Antibody variants against a DUF1801 domain-containing protein

A glutamate on a helix stands out in this site on the DUF1801 domain-containing protein from Gammaproteobacteria. In the starting antibody Fv, hydrophobic heavy-chain residues lie against it while a light-chain arginine pairs with its charge.

Target sequence: MSNNRINSLLEDIRHQSEERYALVQALREMIASAGDDVTEEVKYGGFLFSSQRDFAGVFSYTRHVSVELSEGARLDDPHNVLEGGGKHRRHIKLQSLADIEQKQVGEYVRAAYRHQS

Starting design: VH: QVELVQSGAEVKKPGESLKISCKGSGYTYTIPFTGWVRQAPGKGLEWMGIISPLLGIIRYSPSFQGQVTISADKSISTAYLQWSSLKASDTAMYYCARRDLLLNRYPFAYWGQGTLVTVSS VL: DIALTQPASVSGSPGQSITISCTGTSSNIGDNNYVSWYQQHPGKAPKLMIYEVSKRPSGVSNRFSGSKSGNTASLTISGLQAEDEADYYCSSRGSSRFYQVFGGGTKLTVL

Co-folded model of the target and the binder:
């Protein structure tokens, strides 16, 4: 029944912002495409993605959307877009759909997926 | 006023390469997905695969994985279907279809007119 | 491999109602509420008639309706007309959100 929680959170986001809803939907599809074994659940007010373990998440905030990378500290950051100072997690902030390409989000997502397998 | 215009009919010989196109116009796509569909003469519809250039997604149906290449040039709103070496069994009508991710309730509402590919000796 | 099973043909007289079935598995039609129906006249591209099991796109006659029960989706055409003579295909997303399948198609003949 995880689809009910996913749809409910999506509708909440859409009511708050059509722009953030579009960004969340795009990021969810991109992260899910990283592998055939990727699963998704609602947790901590966002969308969590895992295969062997959690590797990424999508979180909608008041003025932006973040992609969280569970072991982002282990990733190379050739485009200088990773934020955060913790031991493990990093995130990429997005303001618009254009940021997906401009910040090379797909590259980081695929790298995160490979690191957890 | 949404249009998907496909390249013209092709008559080819086995072993030749081919690249056919599907160009979209008249609709503002936020996050377009383009699918390719095969219909062999007198047969049903078969999904071949999809592409979303913005998201970097390319996925093939299992029967077509390794058999064709799907690609796109988003600067001209065009998707492509390509064979490196055609077989007689590739003789079919090929359709493109598009949807926008945010219009998820309309899965593939927009279709091209089809490209007939004939492969014979 | 996910297969959607449709009858090869159905027929009816003008004014009658007919129903075309589409049977899958719990992993597609049963779990996934995305069932679409397409109409295809000879020599023409498919046209979307029903989406999300039971919804009609703008411009599609209310004579077309869709439903689902268990692993079987149904397209019903009421008040059958000559122009309804066509091939009809169901489609669903498979167990992966990127995976699509069609049913085998049903030829509708209007007497």
């Amino acid at each position: 029944m995880s689809n009910n929680r996913i749809n409910s959170l999506l509708e909440d986001i859409r009511h708050q912002s059509e722009e953030r809803y579009a960004l969340v939907q795009a990021l969810r599809e991109m992260i899910a495409s990283a592998g055939d074994d990727v699963t998704e659940e609602v947790k901590y007010g966002g969308f969590l993605f895992s295969s062997q373990r959690d590797f990424a998440g999508v979180f909608s905030y008041t003025r932006h959307v973040s992609v969280e990378l569970s072991e982002g500290a282990r990733l190379d950051d050739p485009h200088n877009v990773l934020e955060g100072g913790g031991k493990h997690r990093r995130h990429i902030k997005l303001q618009s759909l254009a940021d997906i390409e401009q910040k090379q989000v797909g590259e980081y997502v695929r790298a995160a997926y490979r690191h957890q397998s | 006023q949404v249009e998907l215009v496909q390249s013209g009919a092709e008559v080819k010989k086995p072993g030749e390469s081919l690249k056919i196109s599907c160009k979209g116009s008249g609709y503002t796509y936020t996050i377009p997905f383009t699918g390719w569909v095969r219909q062999a003469p007198g047969k049903g519809l078969e999904w071949m695969g999809i592409i979303s250039p913005l998201l970097g997604i390319i996925r093939y149906s299992p029967s077509f994985q390794g058999q064709v290449t799907i690609s796109a040039d988003k600067s001209i709103s065009t998707a492509y279907l390509q064979w490196s070496s055609l077989k007689a069994s590739d003789t079919a009508m090929y359709y493109c279809a598009r949807r926008d991710l945010l219009l998820n309730r309309y899965p593939f509402a927009y279709w091209g007119q089809g490209t007939l590919v004939t492969v014979s000796s | 491999d996910i297969a959607l099973t449709q009858p090869a043909s159905v027929s009816g007289s003008p004014g009658q109602s007919i129903t075309i079935s589409c049977t899958g598995t719990s992993s597609n039609i049963g779990d996934n509420n995305y069932v679409s129906w397409y109409q295809q006249h000879p020599g023409k591209a498919p046209k979307l008639m029903i989406y999300e099991v039971s919804k009609r796109p703008s411009g599609v006659s209310n004579r077309f309706s869709g439903s689902k029960s268990g692993n079987t989706a149904s397209l019903t055409i009421s008040g059958l007309q000559a122009e309804d003579e066509a091939d009809y295909y169901c489609s669903s997303r498979g167990s992966s959100r990127f995976y699509q399948v069609f049913g085998g198609g049903t030829k509708l003949t209007v007497l």

All structures and outcomes here are computer predictions, not measurements. Antibody residues are marked heavy or light, and all others belong to the target. Numbering runs sequentially along each chain. Each mutant is made from and compared with the working design, the best so far.

Q: What does light p.Ser96Asn do in CDR-L3?

A: It is predicted to be neutral and is not kept. Serine has no steady target contact, and the longer asparagine only grazes Asp36.

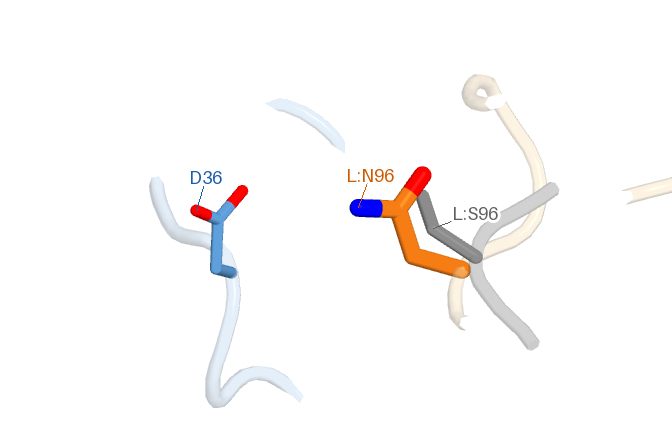
Light p.Ser96Asn near Asp36, with the old side chain gray, the new one orange and the target's residues blue. The close-ups each come from a single predicted structure, whose polar contacts are dashed; the text follows the consensus of the predictions, so the two can differ.

Q: How do heavy p.Leu55Val in CDR-H2 and heavy p.Leu101Asn and p.Arg105Gly in CDR-H3 fare together?

A: The mutant ranks worse and is dropped. The pose shifts, and heavy position 55 trades Ala26 for Met30. Heavy Leu101 lay against Gln25 and Glu29, whereas asparagine merely brushes Tyr21 and Gln25. Glycine removes a positive charge near Arg14. Lost hydrophobic packing may be the cost, but no single replacement can be blamed.

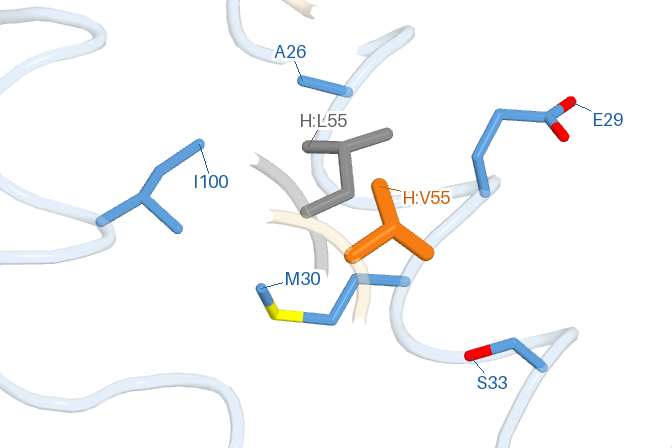
Heavy p.Leu55Val with Ala26, Met30 and Ile100.

Q: What follows from heavy p.Leu55Lys?

A: Predicted affinity falls sharply, so leucine stays. It rests on Ala26, while the lysine mutant cannot be placed reliably on the target. Burying a charge against a nonpolar surface is probably too costly.

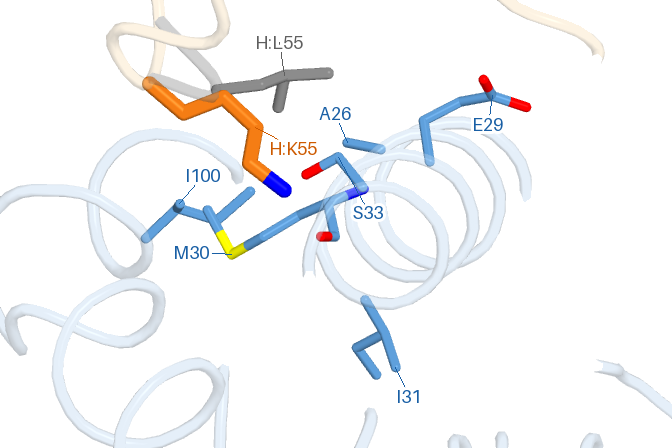
Heavy p.Leu55Lys laid onto the earlier pose, with Ala26, Met30 and Ile100.

Q: What about heavy p.Ile31Thr in CDR-H1, heavy p.Ile57Thr in CDR-H2 and light p.Phe98Val in CDR-L3?

A: The combination is expected to hurt greatly and is discarded. Heavy position 31 loses Ala26 and Leu97, heavy position 57 loses Glu29 and hardly reaches Ser33, and light position 98 keeps Ser33 but not Ala32. The pose shifts, and the salt bridge from light Arg97 to Glu29 breaks. Shrinking three hydrophobic side chains plausibly removes too much packing surface.

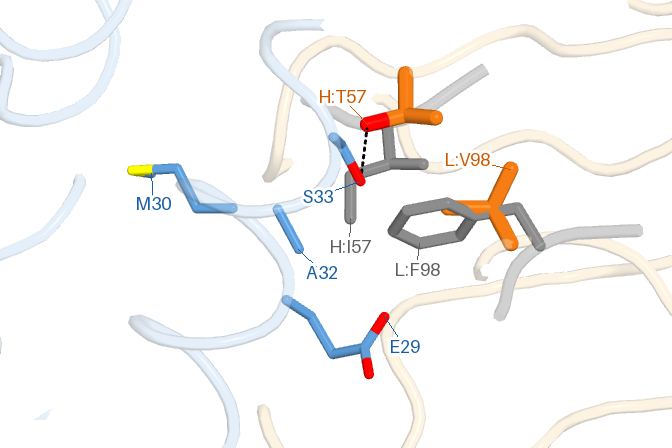
Light p.Phe98Val and heavy p.Ile57Thr with Glu29, Ala32 and Ser33.

Q: How does heavy p.Arg105Gly fare alone?

A: It ranks better and becomes the working design. The arginine sat near Arg14, so glycine, though it has no steady contact, probably relieves repulsion between like charges. Heavy Phe33 now meets Glu29 and heavy Leu55 adds Met30 and Ile100, while heavy Leu101 leaves Gln25. The accompanying replacements apparently masked this benefit earlier.

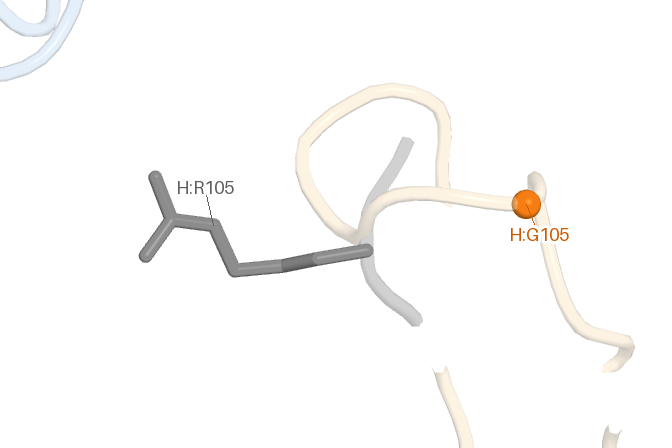
Heavy p.Arg105Gly, with the old binder laid onto the new pose and no target residue close enough to draw.

Q: What is the effect of light p.Asn33Pro in CDR-L1?

A: Predicted affinity holds level, and asparagine stays. Its hydrogen bond to Asn3 gives way to packing by the proline ring. Heavy Asn104 also exchanges hydrogen bonds with Glu11, Arg14 and Tyr21 for ones with Asn7 and Gln25, suggesting that these polar contacts are interchangeable.

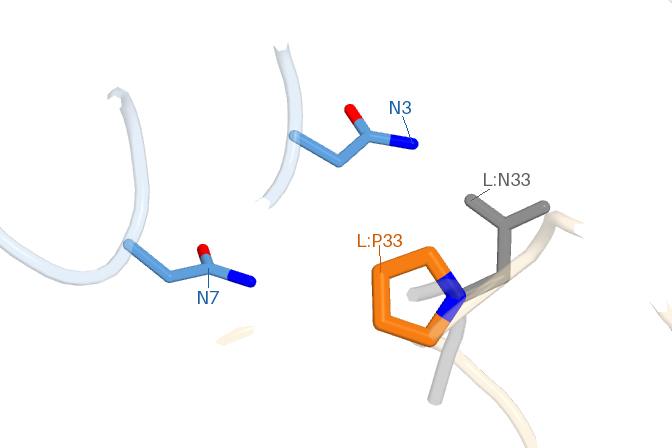
Light p.Asn33Pro with Asn3 and Asn7.

Q: What happens with heavy p.Tyr106Ser in CDR-H3?

A: The mutant ranks about the same and is set aside. Tyrosine hydrogen-bonds to Gln25, Arg28 and Glu29 and lies against Gln25 and Glu29. Serine keeps none of this, and light Asn33 loses its bond to Asn3. The contacts do not explain why so little changes.

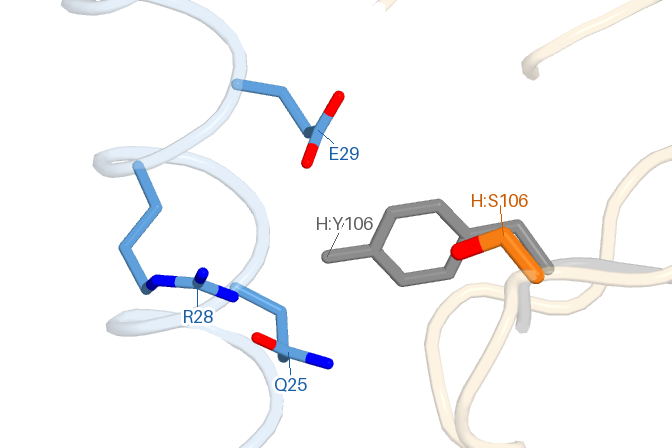
Heavy p.Tyr106Ser with Gln25, Arg28 and Glu29.

Q: How does heavy p.Pro32Leu in CDR-H1 compare?

A: It is predicted to be beneficial and is carried forward. Proline has no steady contact, while leucine just reaches Ala26 and Leu97. Heavy Tyr106 loses its bond to Arg28. Extra nonpolar contact or a less constrained backbone could account for the gain, but so light a touch settles neither.

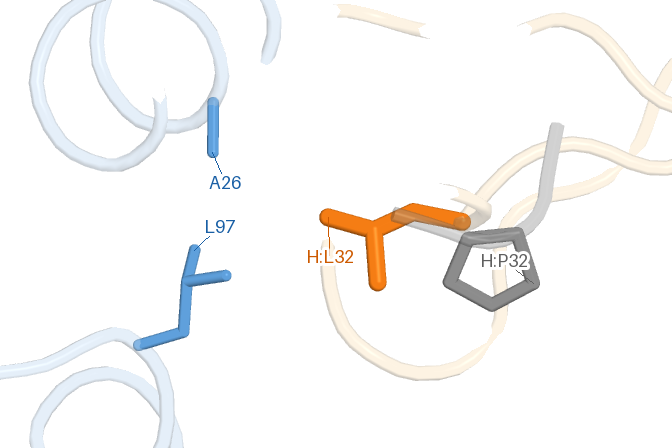
Heavy p.Pro32Leu with Ala26 and Leu97.

Q: What comes of combining heavy p.Tyr106Phe, light p.Asp31Gly in CDR-L1 and light p.Ser96Asn?

A: Predicted affinity rises, and all three enter the working design. Lacking the hydroxyl, heavy Phe106 loses the hydrogen bonds to Gln25 and Glu29 but still lies against both. Light Gly31 makes a backbone hydrogen bond to Asn3, where aspartate had no steady contact, and light Asn96 grazes Asp36. Heavy Asn104 swaps a bond to Tyr21 for one to Asn7. The credit belongs to the set.

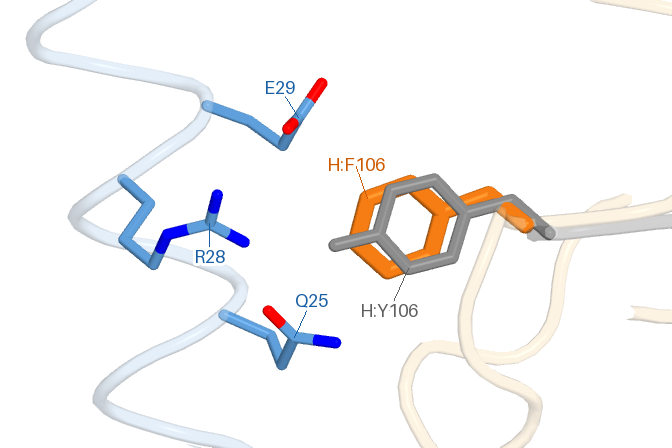
Heavy p.Tyr106Phe with Gln25, Arg28 and Glu29.

Q: What does light p.Tyr34Gln do in CDR-L1?

A: It is expected to make little difference, and tyrosine remains. Glutamine loses the hydrogen bond to Asn7 and finds no steady partner. That bond may be worth little because water can replace it.

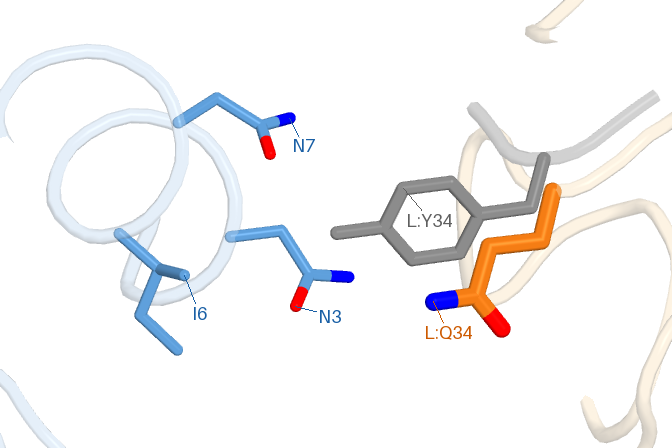
Light p.Tyr34Gln with Asn3, Ile6 and Asn7.

Q: How does heavy p.Phe106His fare?

A: It is predicted to be neutral and is not adopted. Histidine's more polar ring covers Gln25 and Glu29 as phenylalanine's does. Together with the serine result, this suggests a tolerant position.

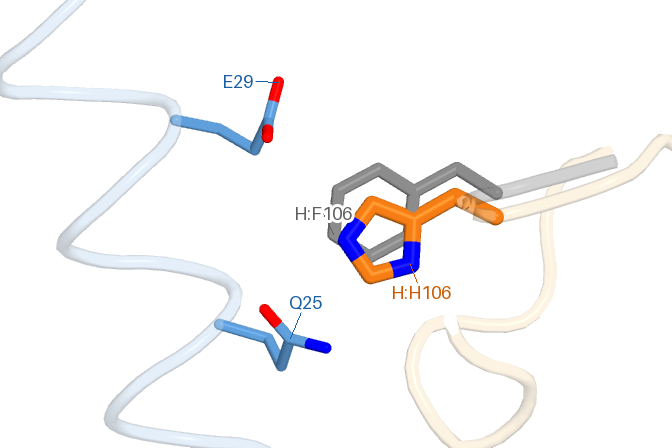
Heavy p.Phe106His with Gln25 and Glu29.

Q: What follows from the reversion light p.Asn96Ser?

A: The ranking hardly moves, and asparagine is retained. Only the faint touch on Asp36 disappears. The earlier combined gain therefore probably comes from heavy p.Tyr106Phe, light p.Asp31Gly or both.

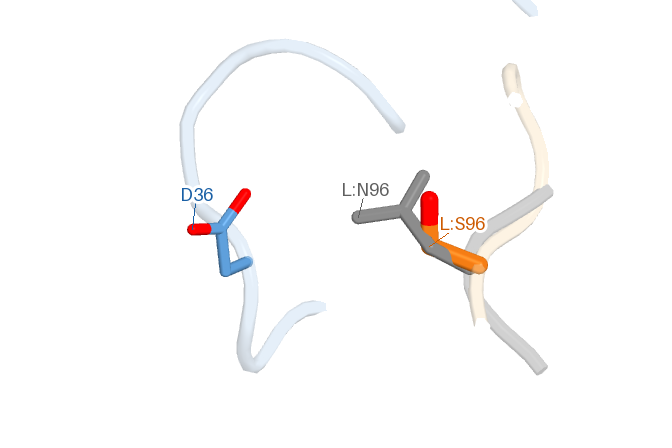
Light p.Asn96Ser with Asp36.

Q: What is the effect of heavy p.Leu55Met?

A: It is predicted to be deleterious, so leucine stays. Leucine nestles against Ala26, Met30 and Ile100. Methionine keeps only Met30 of these, adding Glu29 and a backbone hydrogen bond to Arg110. Elsewhere, heavy Ile57 loses Glu29, heavy Leu102 loses Tyr21 and light Phe98 loses Ala32. Both side chains are hydrophobic, so leucine's branched shape seems to matter too.

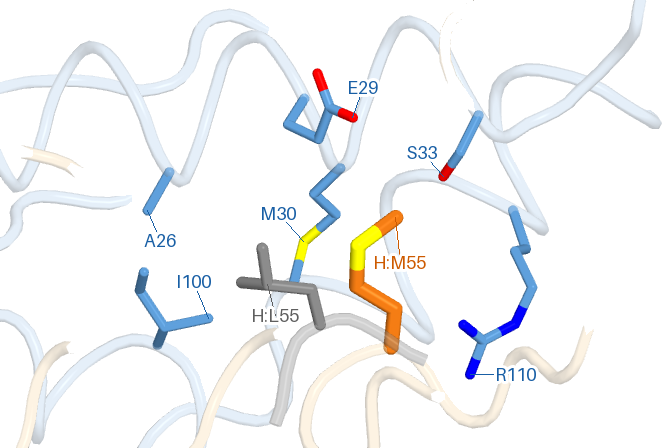
Heavy p.Leu55Met with Ala26, Glu29, Met30, Ile100 and Arg110.

Q: How do heavy p.Tyr29Arg in CDR-H1, heavy p.Ile57Thr and light p.Phe98Trp fare together?

A: This mutant ranks far worse and is dropped. Heavy position 29 loses Leu97, heavy Thr57 leaves Glu29 and scarcely reaches Ser33, and light Trp98 keeps Ser33 without Glu29 or Ala32. A new salt bridge from heavy Arg99 to Glu29 apparently cannot offset the lost packing. Both mutants containing heavy Thr57 do badly, but neither isolates it.

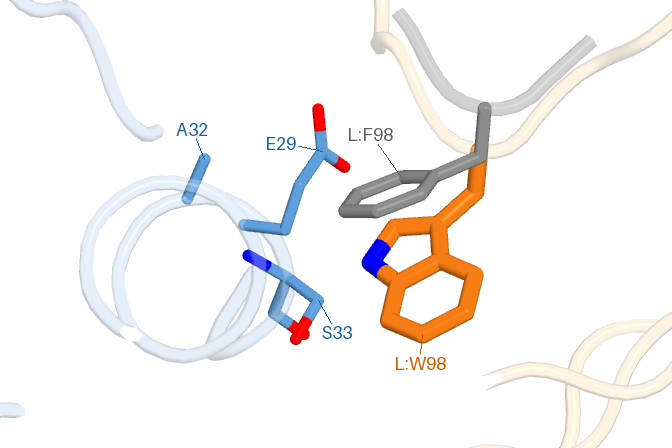
Light p.Phe98Trp with Glu29, Ala32 and Ser33.

Q: What happens with heavy p.Leu55Arg?

A: Predicted affinity falls steeply, and the working design stands. As with lysine, no reliable pose emerges. The nonpolar patch that leucine covers, formed by Ala26, Met30 and Ile100, seems unsuited to a long, charged side chain.

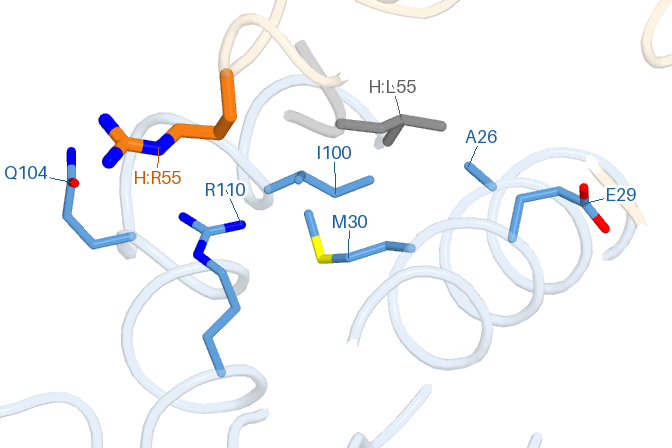
Heavy p.Leu55Arg laid onto the earlier pose, with Ala26, Met30, Ile100 and Arg110.

Q: How does light p.Gly31Ser compare?

A: It ranks about level, and glycine is kept. The backbone hydrogen bond to Asn3 fades to a slight touch, while light Tyr34 settles against Asn3, perhaps compensating.

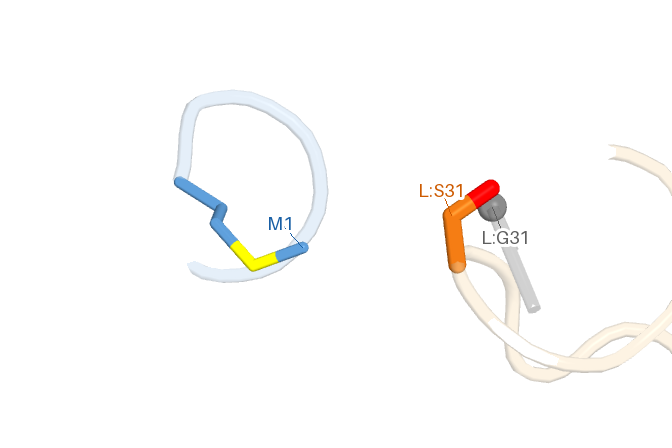
Light p.Gly31Ser with Met1.

The best design overall carries heavy p.Pro32Leu, p.Arg105Gly and p.Tyr106Phe with light p.Asp31Gly and p.Ser96Asn. It ranks far better than the start, and its interface is predicted with confidence.

Final design: VH: QVELVQSGAEVKKPGESLKISCKGSGYTYTILFTGWVRQAPGKGLEWMGIISPLLGIIRYSPSFQGQVTISADKSISTAYLQWSSLKASDTAMYYCARRDLLLNGFPFAYWGQGTLVTVSS VL: DIALTQPASVSGSPGQSITISCTGTSSNIGGNNYVSWYQQHPGKAPKLMIYEVSKRPSGVSNRFSGSKSGNTASLTISGLQAEDEADYYCSSRGSNRFYQVFGGGTKLTVL

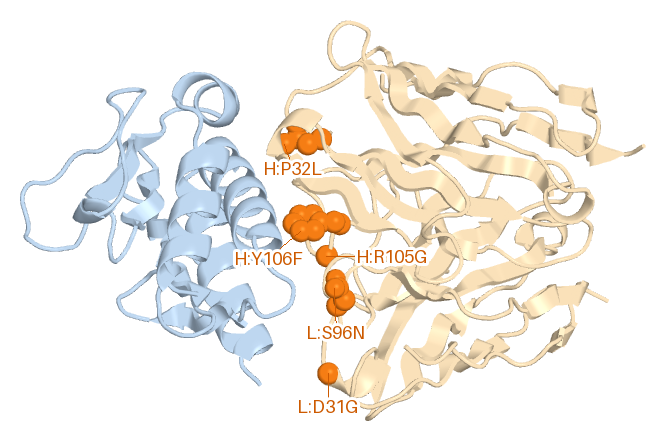
The whole final complex, with the target pale blue, the binder pale orange and side chains that differ from the start as orange spheres.

The predictions favor well-fitted hydrophobic side chains along the target's helical surface from Gln25 to Ser33 and on nearby Leu97 and Ile100. The clearest case is leucine at heavy position 55, and leucine is also preferred to proline at heavy position 32. Evidence from combined replacements only supports keeping heavy Tyr29, heavy Ile31, heavy Ile57, heavy Leu101 and light Phe98. Modelled salt bridges join heavy Lys74 to Glu101 and light Arg97 to Glu29 and Glu40, though neither antibody residue is varied.

Individual hydrogen bonds from CDR-L1 and heavy position 106 appear dispensable. The predictions disfavor lysine, arginine or methionine at heavy position 55, shrinking several hydrophobic contacts at once, and an arginine near Arg14 at heavy position 105, where glycine ranks better.